A protein surface that mixes aromatic rings with arginines poses an awkward chemical problem. The rings offer greasy faces to cover, while the charged groups beside them are costly to pull away from water. The site considered here, on a PadR-like transcriptional regulator from Bacillota, is such a surface, spread over helices, strands and loops.

The target sequence: MNAGPNRPPEAELALLLQTHTEKLIWPCLLFLLYRKPAHGYELIQSLNRMDLPEGEADPATIYRNLRRMEEEELVTSRWEAGPSGPARRLYHLTPAGKQALHLFAHLLREKKEKMEQFLRQYRELFPAGPAENGKEGE

The starting design, a 93-residue minibinder: DDYYIRFYRALIRALKRLLRAATSEEQKRILREQIKFLEEEIAAREAGEEPAGVDPEAVLDVIYEFRAESSQDIPIDEEEAEYVYESARRILQ

Here is the predicted structure of the unmutated complex.
């Protein structure tokens, strides 16, 4: 008998989304699509304007992530005739994608709080700390 | 002028490589339509006629969307793919 996973569907989504909190690609793509539907190239340009910590968006990576997010039903897409040239694929946020966006905001807040906890412990051990803002005594 | 024709020829080369790797009739149809549109654009520019105008974003979307759908190694030269993308960025700015 195959002993497949017994987790509820919400827990499986949270586990999947947790693997996408190290880089901000998925939460930012969902955020951008919440604002308006968009083509892949438009999303790449918008990501680059957001100055993500991982740097300039690699096109091949972004398109692969969009396909994966559609497989997870967080986005949908269709080929659409453009004003110049043949069809382009247009992405839309799904209701599940909107819920994933809110869950990402929660998960990222939790990660931020854990990092702040570490930094508080660091400052207790090293009160002088590194000079980060050009303050005197640093 | 010749910069656009050279760019469009690079796009056509990339699209033809994708066409050779394509396994779905829908993919083949879209790729053939893109190639035909670019060939007509080049012909219009070479003849001194008013071209229809090509949106490089649309062609790049097709190229990268089909690369992302493939489970196989797409026979696209990485240098050529980078050239195509960077050239489109320069044109779109």
């Amino acid at each position: 008998m195959n002993a497949g996973p017994n987790r509820p569907p919400e827990a499986e989504l949270a586990l999947l989304l947790q693997t996408h909190t190290e880089k901000l690609i998925w939460p930012c793509l969902l955020f951008l699509l919440y604002r308006k539907p968009a083509h892949g190239y438009e999303l790449i340009q918008s990501l680059n304007r957001m100055d993500l910590p991982e740097g300039e968006a690699d096109p091949a990576t972004i398109y692969r992530n969009l396909r994966r997010m559609e497989e997870e039903e967080l986005v949908t897409s269709r080929w659409e005739a453009g004003p110049s040239g043949p069809a382009r694929r247009l992405y839309h946020l799904t209701p599940a994608g909107k819920q994933a966006l809110h869950l990402f905001a929660h998960l990222l807040r939790e990660k931020k709080e854990k990092m702040e906890q570490f930094l508080r412990q660091y400052r207790e051990l090293f009160p002088a700390g590194p000079a980060e803002n050009g303050k005197e005594g640093e | 002028d010749d910069y656009y024709i050279r760019f469009y020829r690079a796009l056509i080369r990339a699209l033809k490589r994708l066409l050779r790797a394509a396994t779905s009739e829908e993919q083949k149809r879209i790729l053939r339509e893109q190639i035909k549109f670019l060939e007509e654009e080049i012909a219009a520019r070479e003849a001194g006629e008013e071209p229809a105008g090509v949106d490089p974003e649309a062609v790049l979307d097709v190229i990268y969307e089909f690369r992302a759908e493939s489970s196989q190694d797409i026979p696209i030269d990485e240098e050529e793919a980078e050239y195509v993308y960077e050239s489109a960025r320069r044109i779109l700015q």

The binder lays its third helix across the site, with its second helix beside a target loop and its fourth near the target's Tyr41. Each mutant is made from the running best and compared with it. All structures and outcomes are computed, not measured: every effect comes from comparing how a structure prediction model rates the interfaces.

## Mutant 1: Arg89→Leu

Swapping the binder's Arg89 for leucine is expected to leave affinity about the same. The arginine, on the fourth helix, only grazes the target's Tyr41. Leucine rests against that ring, as a hydrophobic side chain readily can, but the binder's Tyr85 loses its own contact with it. One contact may simply offset the other, and the starting design remains the running best.

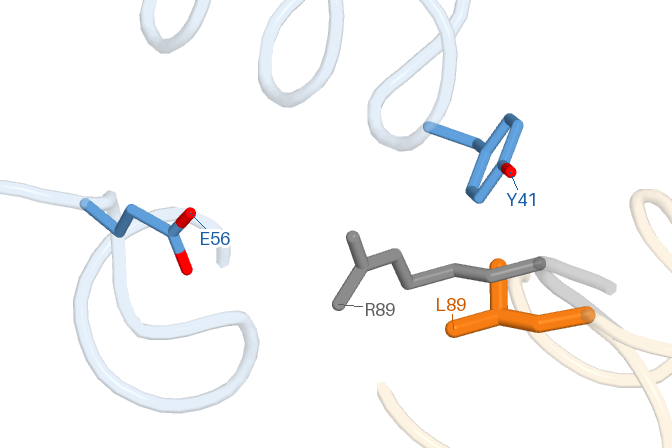
Arg89→Leu near the target's Tyr41 and Glu56, with the old side chain gray, the new one orange and target residues blue, as in all the close-ups. These views use one predicted model apiece and draw its polar contacts as dashes; the text goes by what most predictions agree on, which may be fewer bonds.

## Mutant 2: Glu65→Gln

Glu65→Gln, on the binder's third helix, is disfavored by the calculation and is dropped. The glutamate lies among the target's Tyr63, Trp79, Arg89 and Tyr91, forming a salt bridge with the arginine and a hydrogen bond with Tyr91. Glutamine has nearly the same shape but no charge, and the model cannot place this mutant reliably. The lost salt bridge is the likely cause.

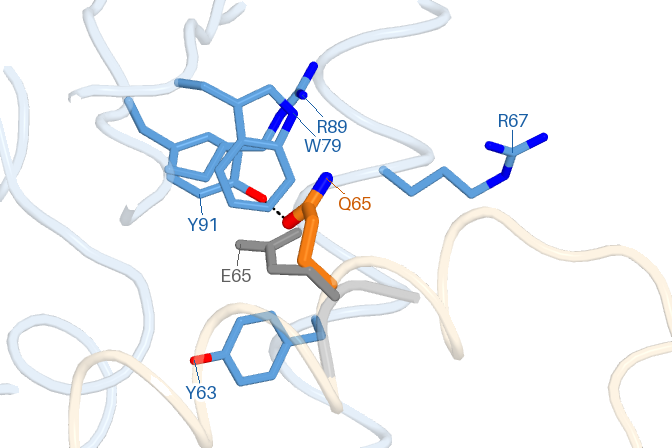
Glu65→Gln among the target's Tyr63, Arg67, Trp79, Arg89 and Tyr91.

## Mutant 3: Ala58→Pro

With proline replacing Ala58, the design is less likely to bind, by the model. The alanine sits early in the third helix, against the target's Arg88. No trustworthy pose emerges for the mutant, so there are no new contacts to read. Proline's rigid ring might distort the backbone or crowd the arginine. Alanine stays.

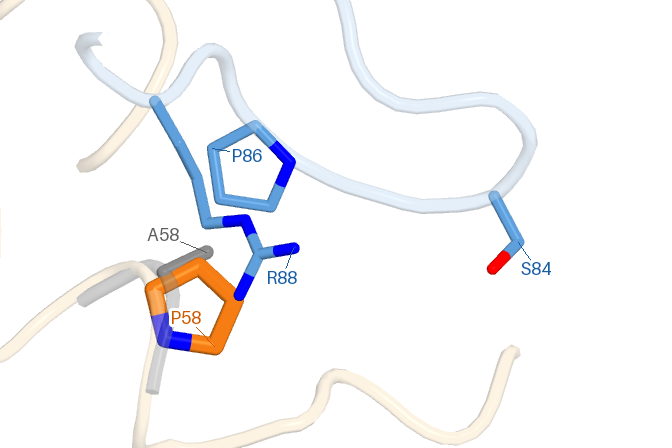
Ala58→Pro beside the target's Ser84, Pro86 and Arg88.

## Mutant 4: Gln34→Thr

The mutation Gln34→Thr is predicted to stabilize the complex, and it joins the running best. Both side chains reach from the binder's second helix to Pro86 in the target loop, so the contacts alone do not explain the gain. Perhaps the shorter threonine, with its methyl group, meets the proline ring while giving up less flexibility.

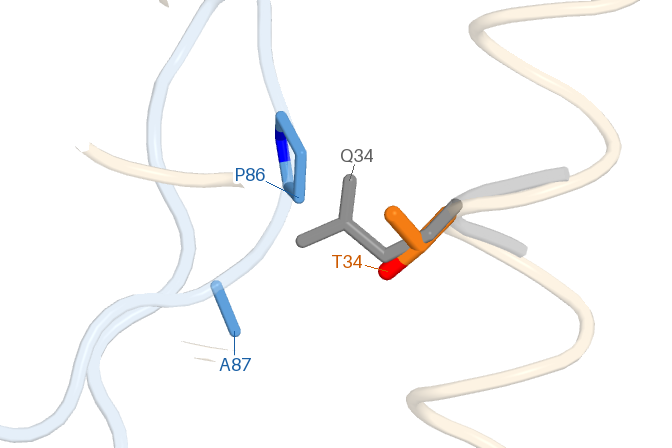
Gln34→Thr next to the target's Pro86 and Ala87.

## Mutant 5: Tyr64→Phe

The calculation is essentially indifferent to Tyr64→Phe. From the third helix, the tyrosine covers the target's Pro59, Ala60 and Tyr63. Phenylalanine keeps Pro59 and Tyr63 but lets go of Ala60, and the binder's Leu60 slips off the target's Tyr41. The ring appears to matter more here than the hydroxyl. With nothing gained, tyrosine is kept.

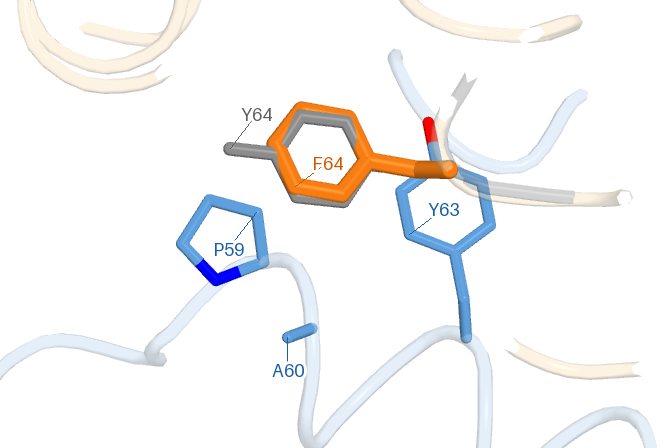
Tyr64→Phe with the target's Pro59, Ala60 and Tyr63.

## Mutant 6: Arg89→Glu

Reversing the charge at binder position 89, with Arg89→Glu, is expected to enhance affinity. Where arginine only brushed the target's Tyr41, glutamate lies against the ring and accepts a hydrogen bond from the target's Gln45. Leucine also reached the ring and brought no benefit, which suggests that the polar end makes the difference. The running best now carries Thr34 and Glu89.

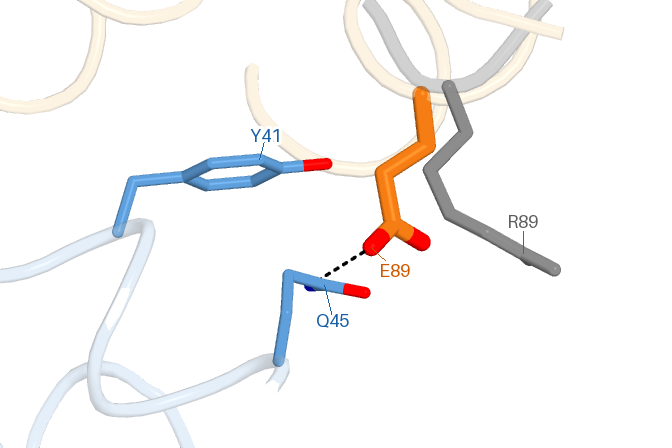
Arg89→Glu beside the target's Tyr41 and Gln45.

## Mutant 7: Tyr85→Met

Tyr85→Met, on the binder's fourth helix, is predicted to destabilize the complex. Tyrosine spans the target's Tyr41 and Pro59, whereas the slimmer methionine touches only Pro59. The binder's Leu60 also leaves Tyr41, and its Glu89 loses the hydrogen bond to Gln45. A new contact between binder Ala68 and target Arg67 apparently cannot make up for this loosening, and the mutant is set aside.

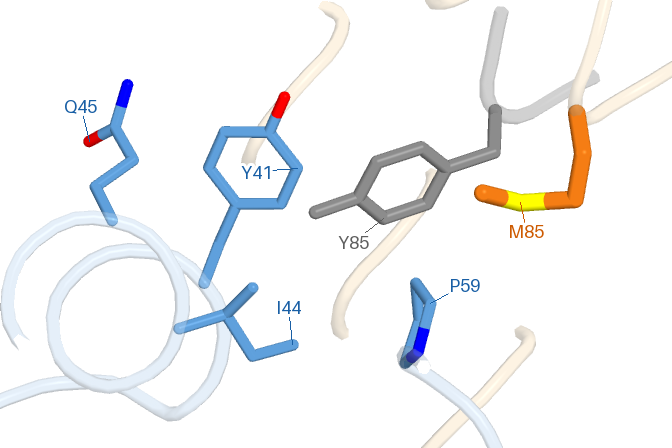
Tyr85→Met with the target's Tyr41, Ile44, Gln45 and Pro59.

## Mutant 8: Phe37→Val

Valine in place of Phe37 is expected to reduce affinity. The phenylalanine extends from the second helix over the target's Ser84, Gly85 and Pro86, a loop whose small side chains leave room for a flat ring. Valine just skims the serine and glycine and misses the proline, so it is probably too short. The binder's Glu89 also loses hold of the target's Tyr41 and Gln45. Phe37 is retained.

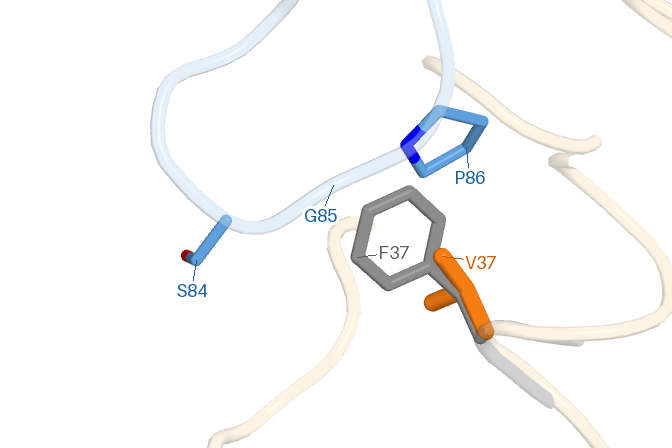
Phe37→Val at the target's Ser84, Gly85 and Pro86.

## Mutant 9: Ala68→Gly

Ala68→Gly is strongly disfavored by the calculation and goes no further. The alanine's methyl group, on the third helix, nestles against the target's Tyr63 and Arg64, while glycine manages only a faint contact with the target's Arg67. Elsewhere, binder Glu26 reaches target Trp79, but binder Tyr64 leaves Ala60, and both Tyr85 and Glu89 leave the target's Tyr41. Glycine removes a snug contact and tends to weaken helices, which together could explain such widespread shifts.

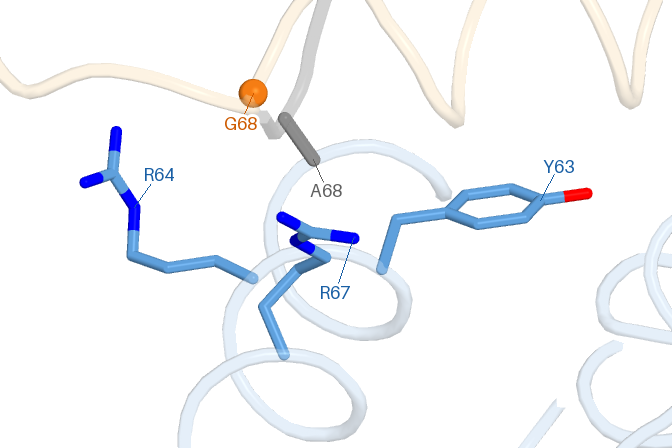
Ala68→Gly near the target's Tyr63, Arg64 and Arg67.

## Mutant 10: Tyr85→Phe

By the model, the Tyr85→Phe mutant is less likely to bind. Like methionine, phenylalanine keeps the target's Pro59 but loses Tyr41, and the binder's Glu89 comes away from Tyr41 and Gln45. An aromatic ring alone is therefore not enough. Tyrosine's hydroxyl may supply needed reach or polarity, and the running best keeps it.

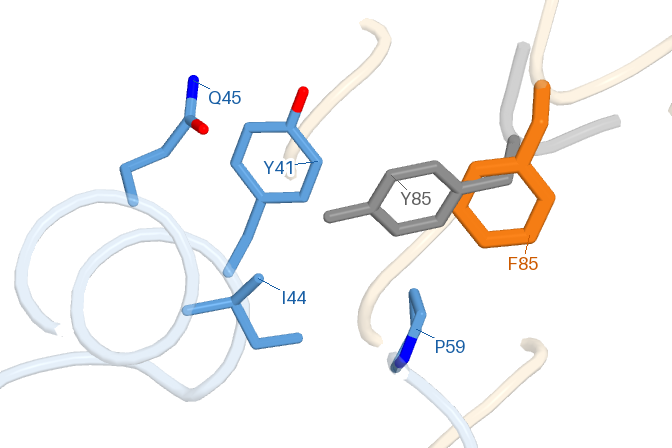
Tyr85→Phe with the target's Tyr41, Ile44, Gln45 and Pro59.

## Mutant 11: Glu65→Arg

Putting arginine at binder position 65, Glu65→Arg, is expected to reduce affinity sharply. The model again finds no dependable pose. Glutamate pairs with the target's Arg89 and hydrogen-bonds to Tyr91, and arginine would bring a bulkier, positive group into that same space. Taken with the glutamine result, this points to a need for negative charge. Glu65 stays.

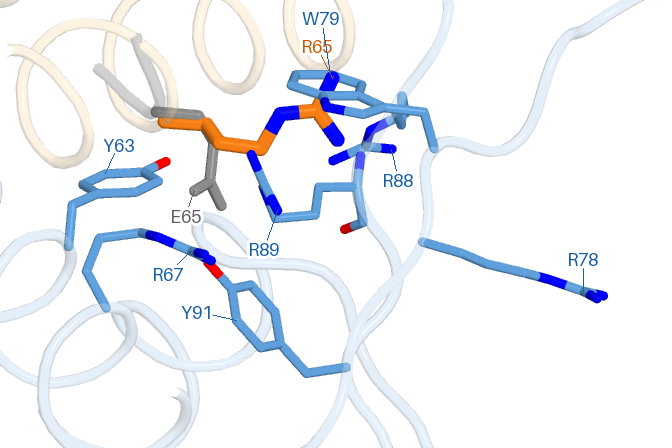
Glu65→Arg, with the mutant laid onto the earlier design's pose, among the target's Tyr63, Arg67, Arg78, Trp79, Arg88, Arg89 and Tyr91.

## Mutant 12: Phe37→Ala

The calculation disfavors Phe37→Ala, so the running best is unchanged. The ring's coverage of the target's Ser84, Gly85 and Pro86 disappears, and alanine makes no lasting contact of its own. Binder Ala68 picks up target Arg67, while binder Glu89 loses its hydrogen bond to Gln45. As with valine, a small side chain seems unable to bridge the gap to the loop.

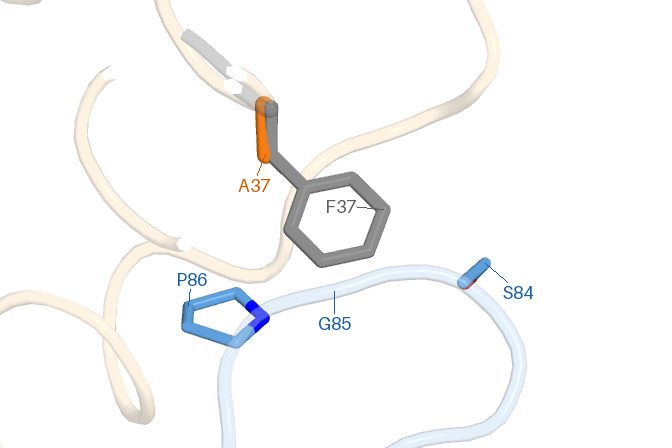
Phe37→Ala at the target's Ser84, Gly85 and Pro86.

## Mutant 13: Glu57→Asp

Shortening the binder's Glu57 to aspartate is predicted to destabilize the complex. At the start of the third helix, either acid touches the target's Tyr41 and forms a salt bridge with Arg88. Aspartate even avoids glutamate's close approach to the like-charged target Glu42, and binder Ala68 gains target Arg67. However, the binder's Leu60 and Glu89 both leave Tyr41, and the hydrogen bond to Gln45 goes. Keeping the salt bridge with a shorter arm may pull the binder out of position. Glutamate is kept.

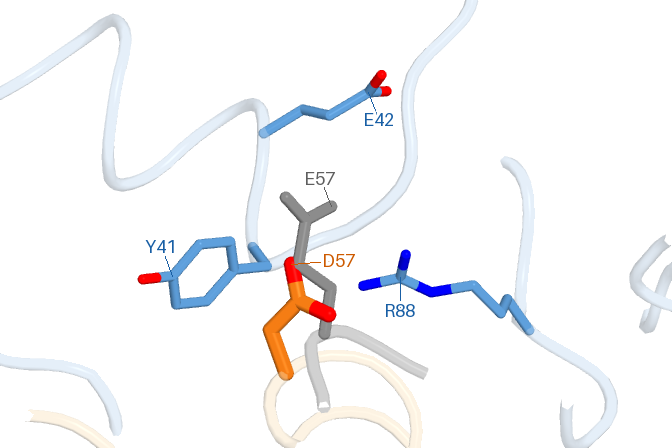
Glu57→Asp with the target's Tyr41, Glu42 and Arg88.

## Mutant 14: Tyr85→Trp

Tyr85→Trp is favored by the calculation and enters the running best, alongside Thr34 and Glu89. Tryptophan keeps tyrosine's contacts with the target's Tyr41 and Pro59 and extends to Ile44 and Tyr63. Its broad double ring plausibly fills a hydrophobic patch that methionine and phenylalanine covered less well than tyrosine did. The binder's Glu89 no longer lies against Tyr41 or bonds to Gln45, though it now hydrogen-bonds to Tyr41, so the Gln45 bond is evidently dispensable.

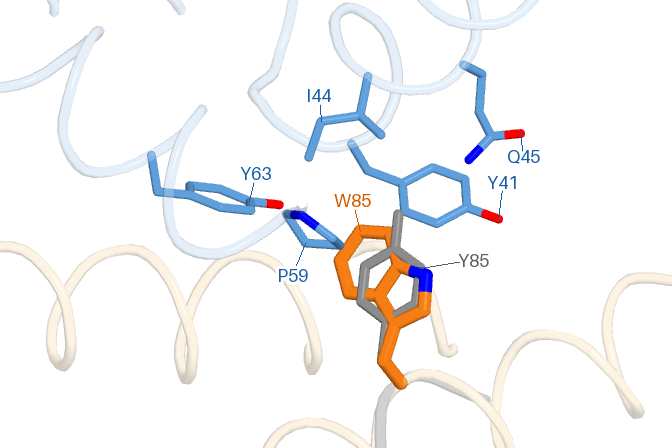
Tyr85→Trp among the target's Tyr41, Ile44, Gln45, Pro59 and Tyr63.

## Mutant 15: Ala81→Leu

No appreciable change in affinity is expected from Ala81→Leu. Neither residue, on the binder's fourth helix, stays in touch with the target, so the added hydrophobic bulk has nothing there to cover. A close approach between binder Arg67 and target Arg64 is relieved, but the hydrogen bond from binder Glu89 to target Tyr41 is lost too. The mutation is not carried forward.

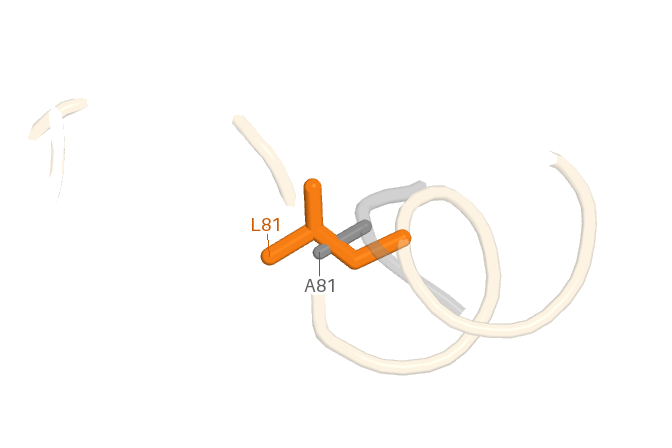
Ala81→Leu, with no target residue close enough to be drawn.

## Mutant 16: Glu69→Pro

The Glu69→Pro mutant is far less likely to bind, by the model, and is discarded. Late in the third helix, the glutamate forms salt bridges with the target's Arg67 and Arg89. Proline loses these and touches the target's Arg64 instead, while the neighboring binder Ala68 comes off Tyr63 and Arg64. Proline both removes a charge and lacks the backbone NH that a helix relies on, and this mutant cannot separate those effects.

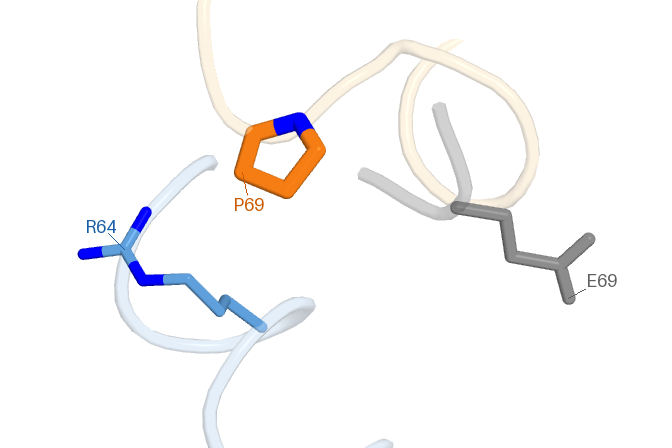
Glu69→Pro near the target's Arg64, with the old binder laid onto the new pose.

## Mutant 17: Asp73→Glu

Asp73→Glu is predicted to leave the stability of the complex about where it was. The position lies in the binder loop after the third helix, and neither acid makes a persistent contact with the target. A slightly longer side chain of the same charge has little to act on, so aspartate remains.

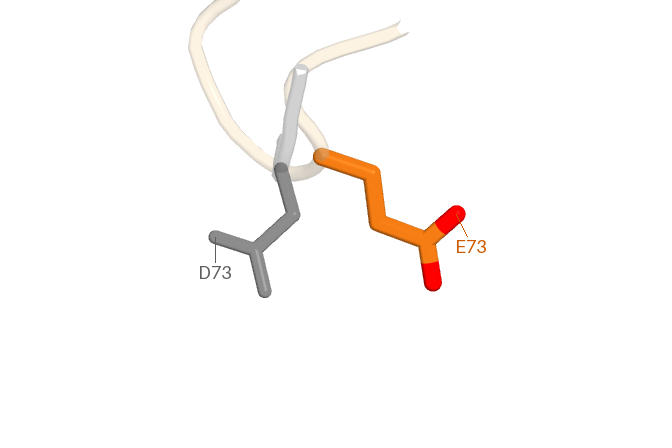
Asp73→Glu, with no target residue near enough to be shown.

## Mutant 18: Ser71→Asp

With Ser71→Asp, the design is about as likely to bind as before, by the model. Serine and aspartate, in the same binder loop, both lack a stable partner on the target. Extra negative charge near an arginine-rich site seems to do little unless it reaches an arginine. Serine is kept.

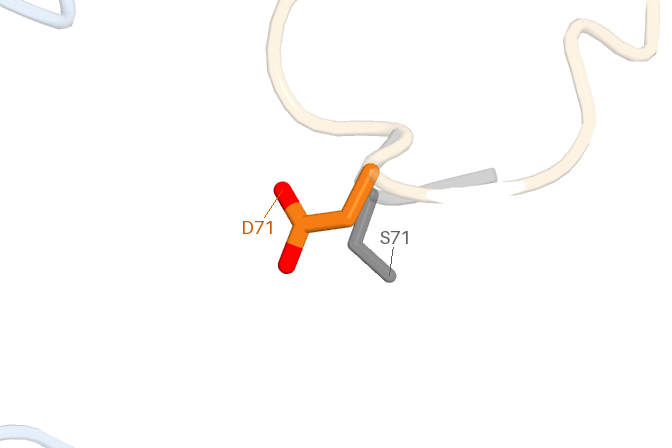
Ser71→Asp, with no target residue within drawing range.

## The final design

The best design overall is mutant 14, which combines Gln34→Thr, Tyr85→Trp and Arg89→Glu. The calculation strongly favors it over the starting design, and the model is confident in its interface.

Its sequence: DDYYIRFYRALIRALKRLLRAATSEEQKRILRETIKFLEEEIAAREAGEEPAGVDPEAVLDVIYEFRAESSQDIPIDEEEAEYVWESAERILQ

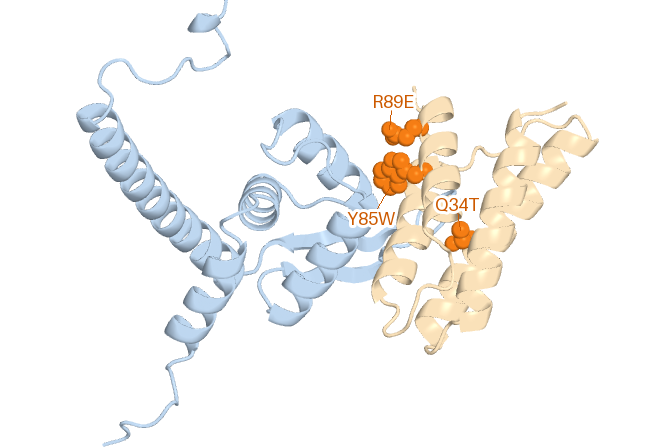
The whole final complex, with the target pale blue, the binder pale orange and the side chains that differ from the start as orange spheres.

## What this target wants

The predictions favor a central helix that presents acids to the target's arginines. Binder Glu65 pairs with target Arg89 and Tyr91, and Glu69 with target Arg67 and Arg89. The target's Arg88 is met by the binder's Asp55, Asp61 and Glu57, the last preferred over a shorter aspartate. Asp61 also hydrogen-bonds to the target's Tyr63 and the backbone of Tyr41, though neither it nor Asp55 was varied. Between the acids, alanine suits the close contacts at binder positions 58 and 68, and either tyrosine or phenylalanine serves at 64.

On the flanks, the model prefers broad rings: tryptophan at binder position 85 for the target's Tyr41, Ile44, Pro59 and Tyr63, and phenylalanine at 37 for the loop from Ser84 to Pro86. It also favors threonine at 34 beside the target's Pro86 and glutamate at 89 beside Tyr41. The binder's Ile30, Val62 and Phe66 cover target Trp79, and its Leu60 and Leu92 cover target Tyr41, all untested here.

The calculations argue against neutralizing or reversing the charge of Glu65, shrinking the side chains at 37 or 85, and introducing proline at 58 or 69 or glycine at 68. The mutations at binder positions 71, 73 and 81, which stay clear of the target, offer no predicted gain.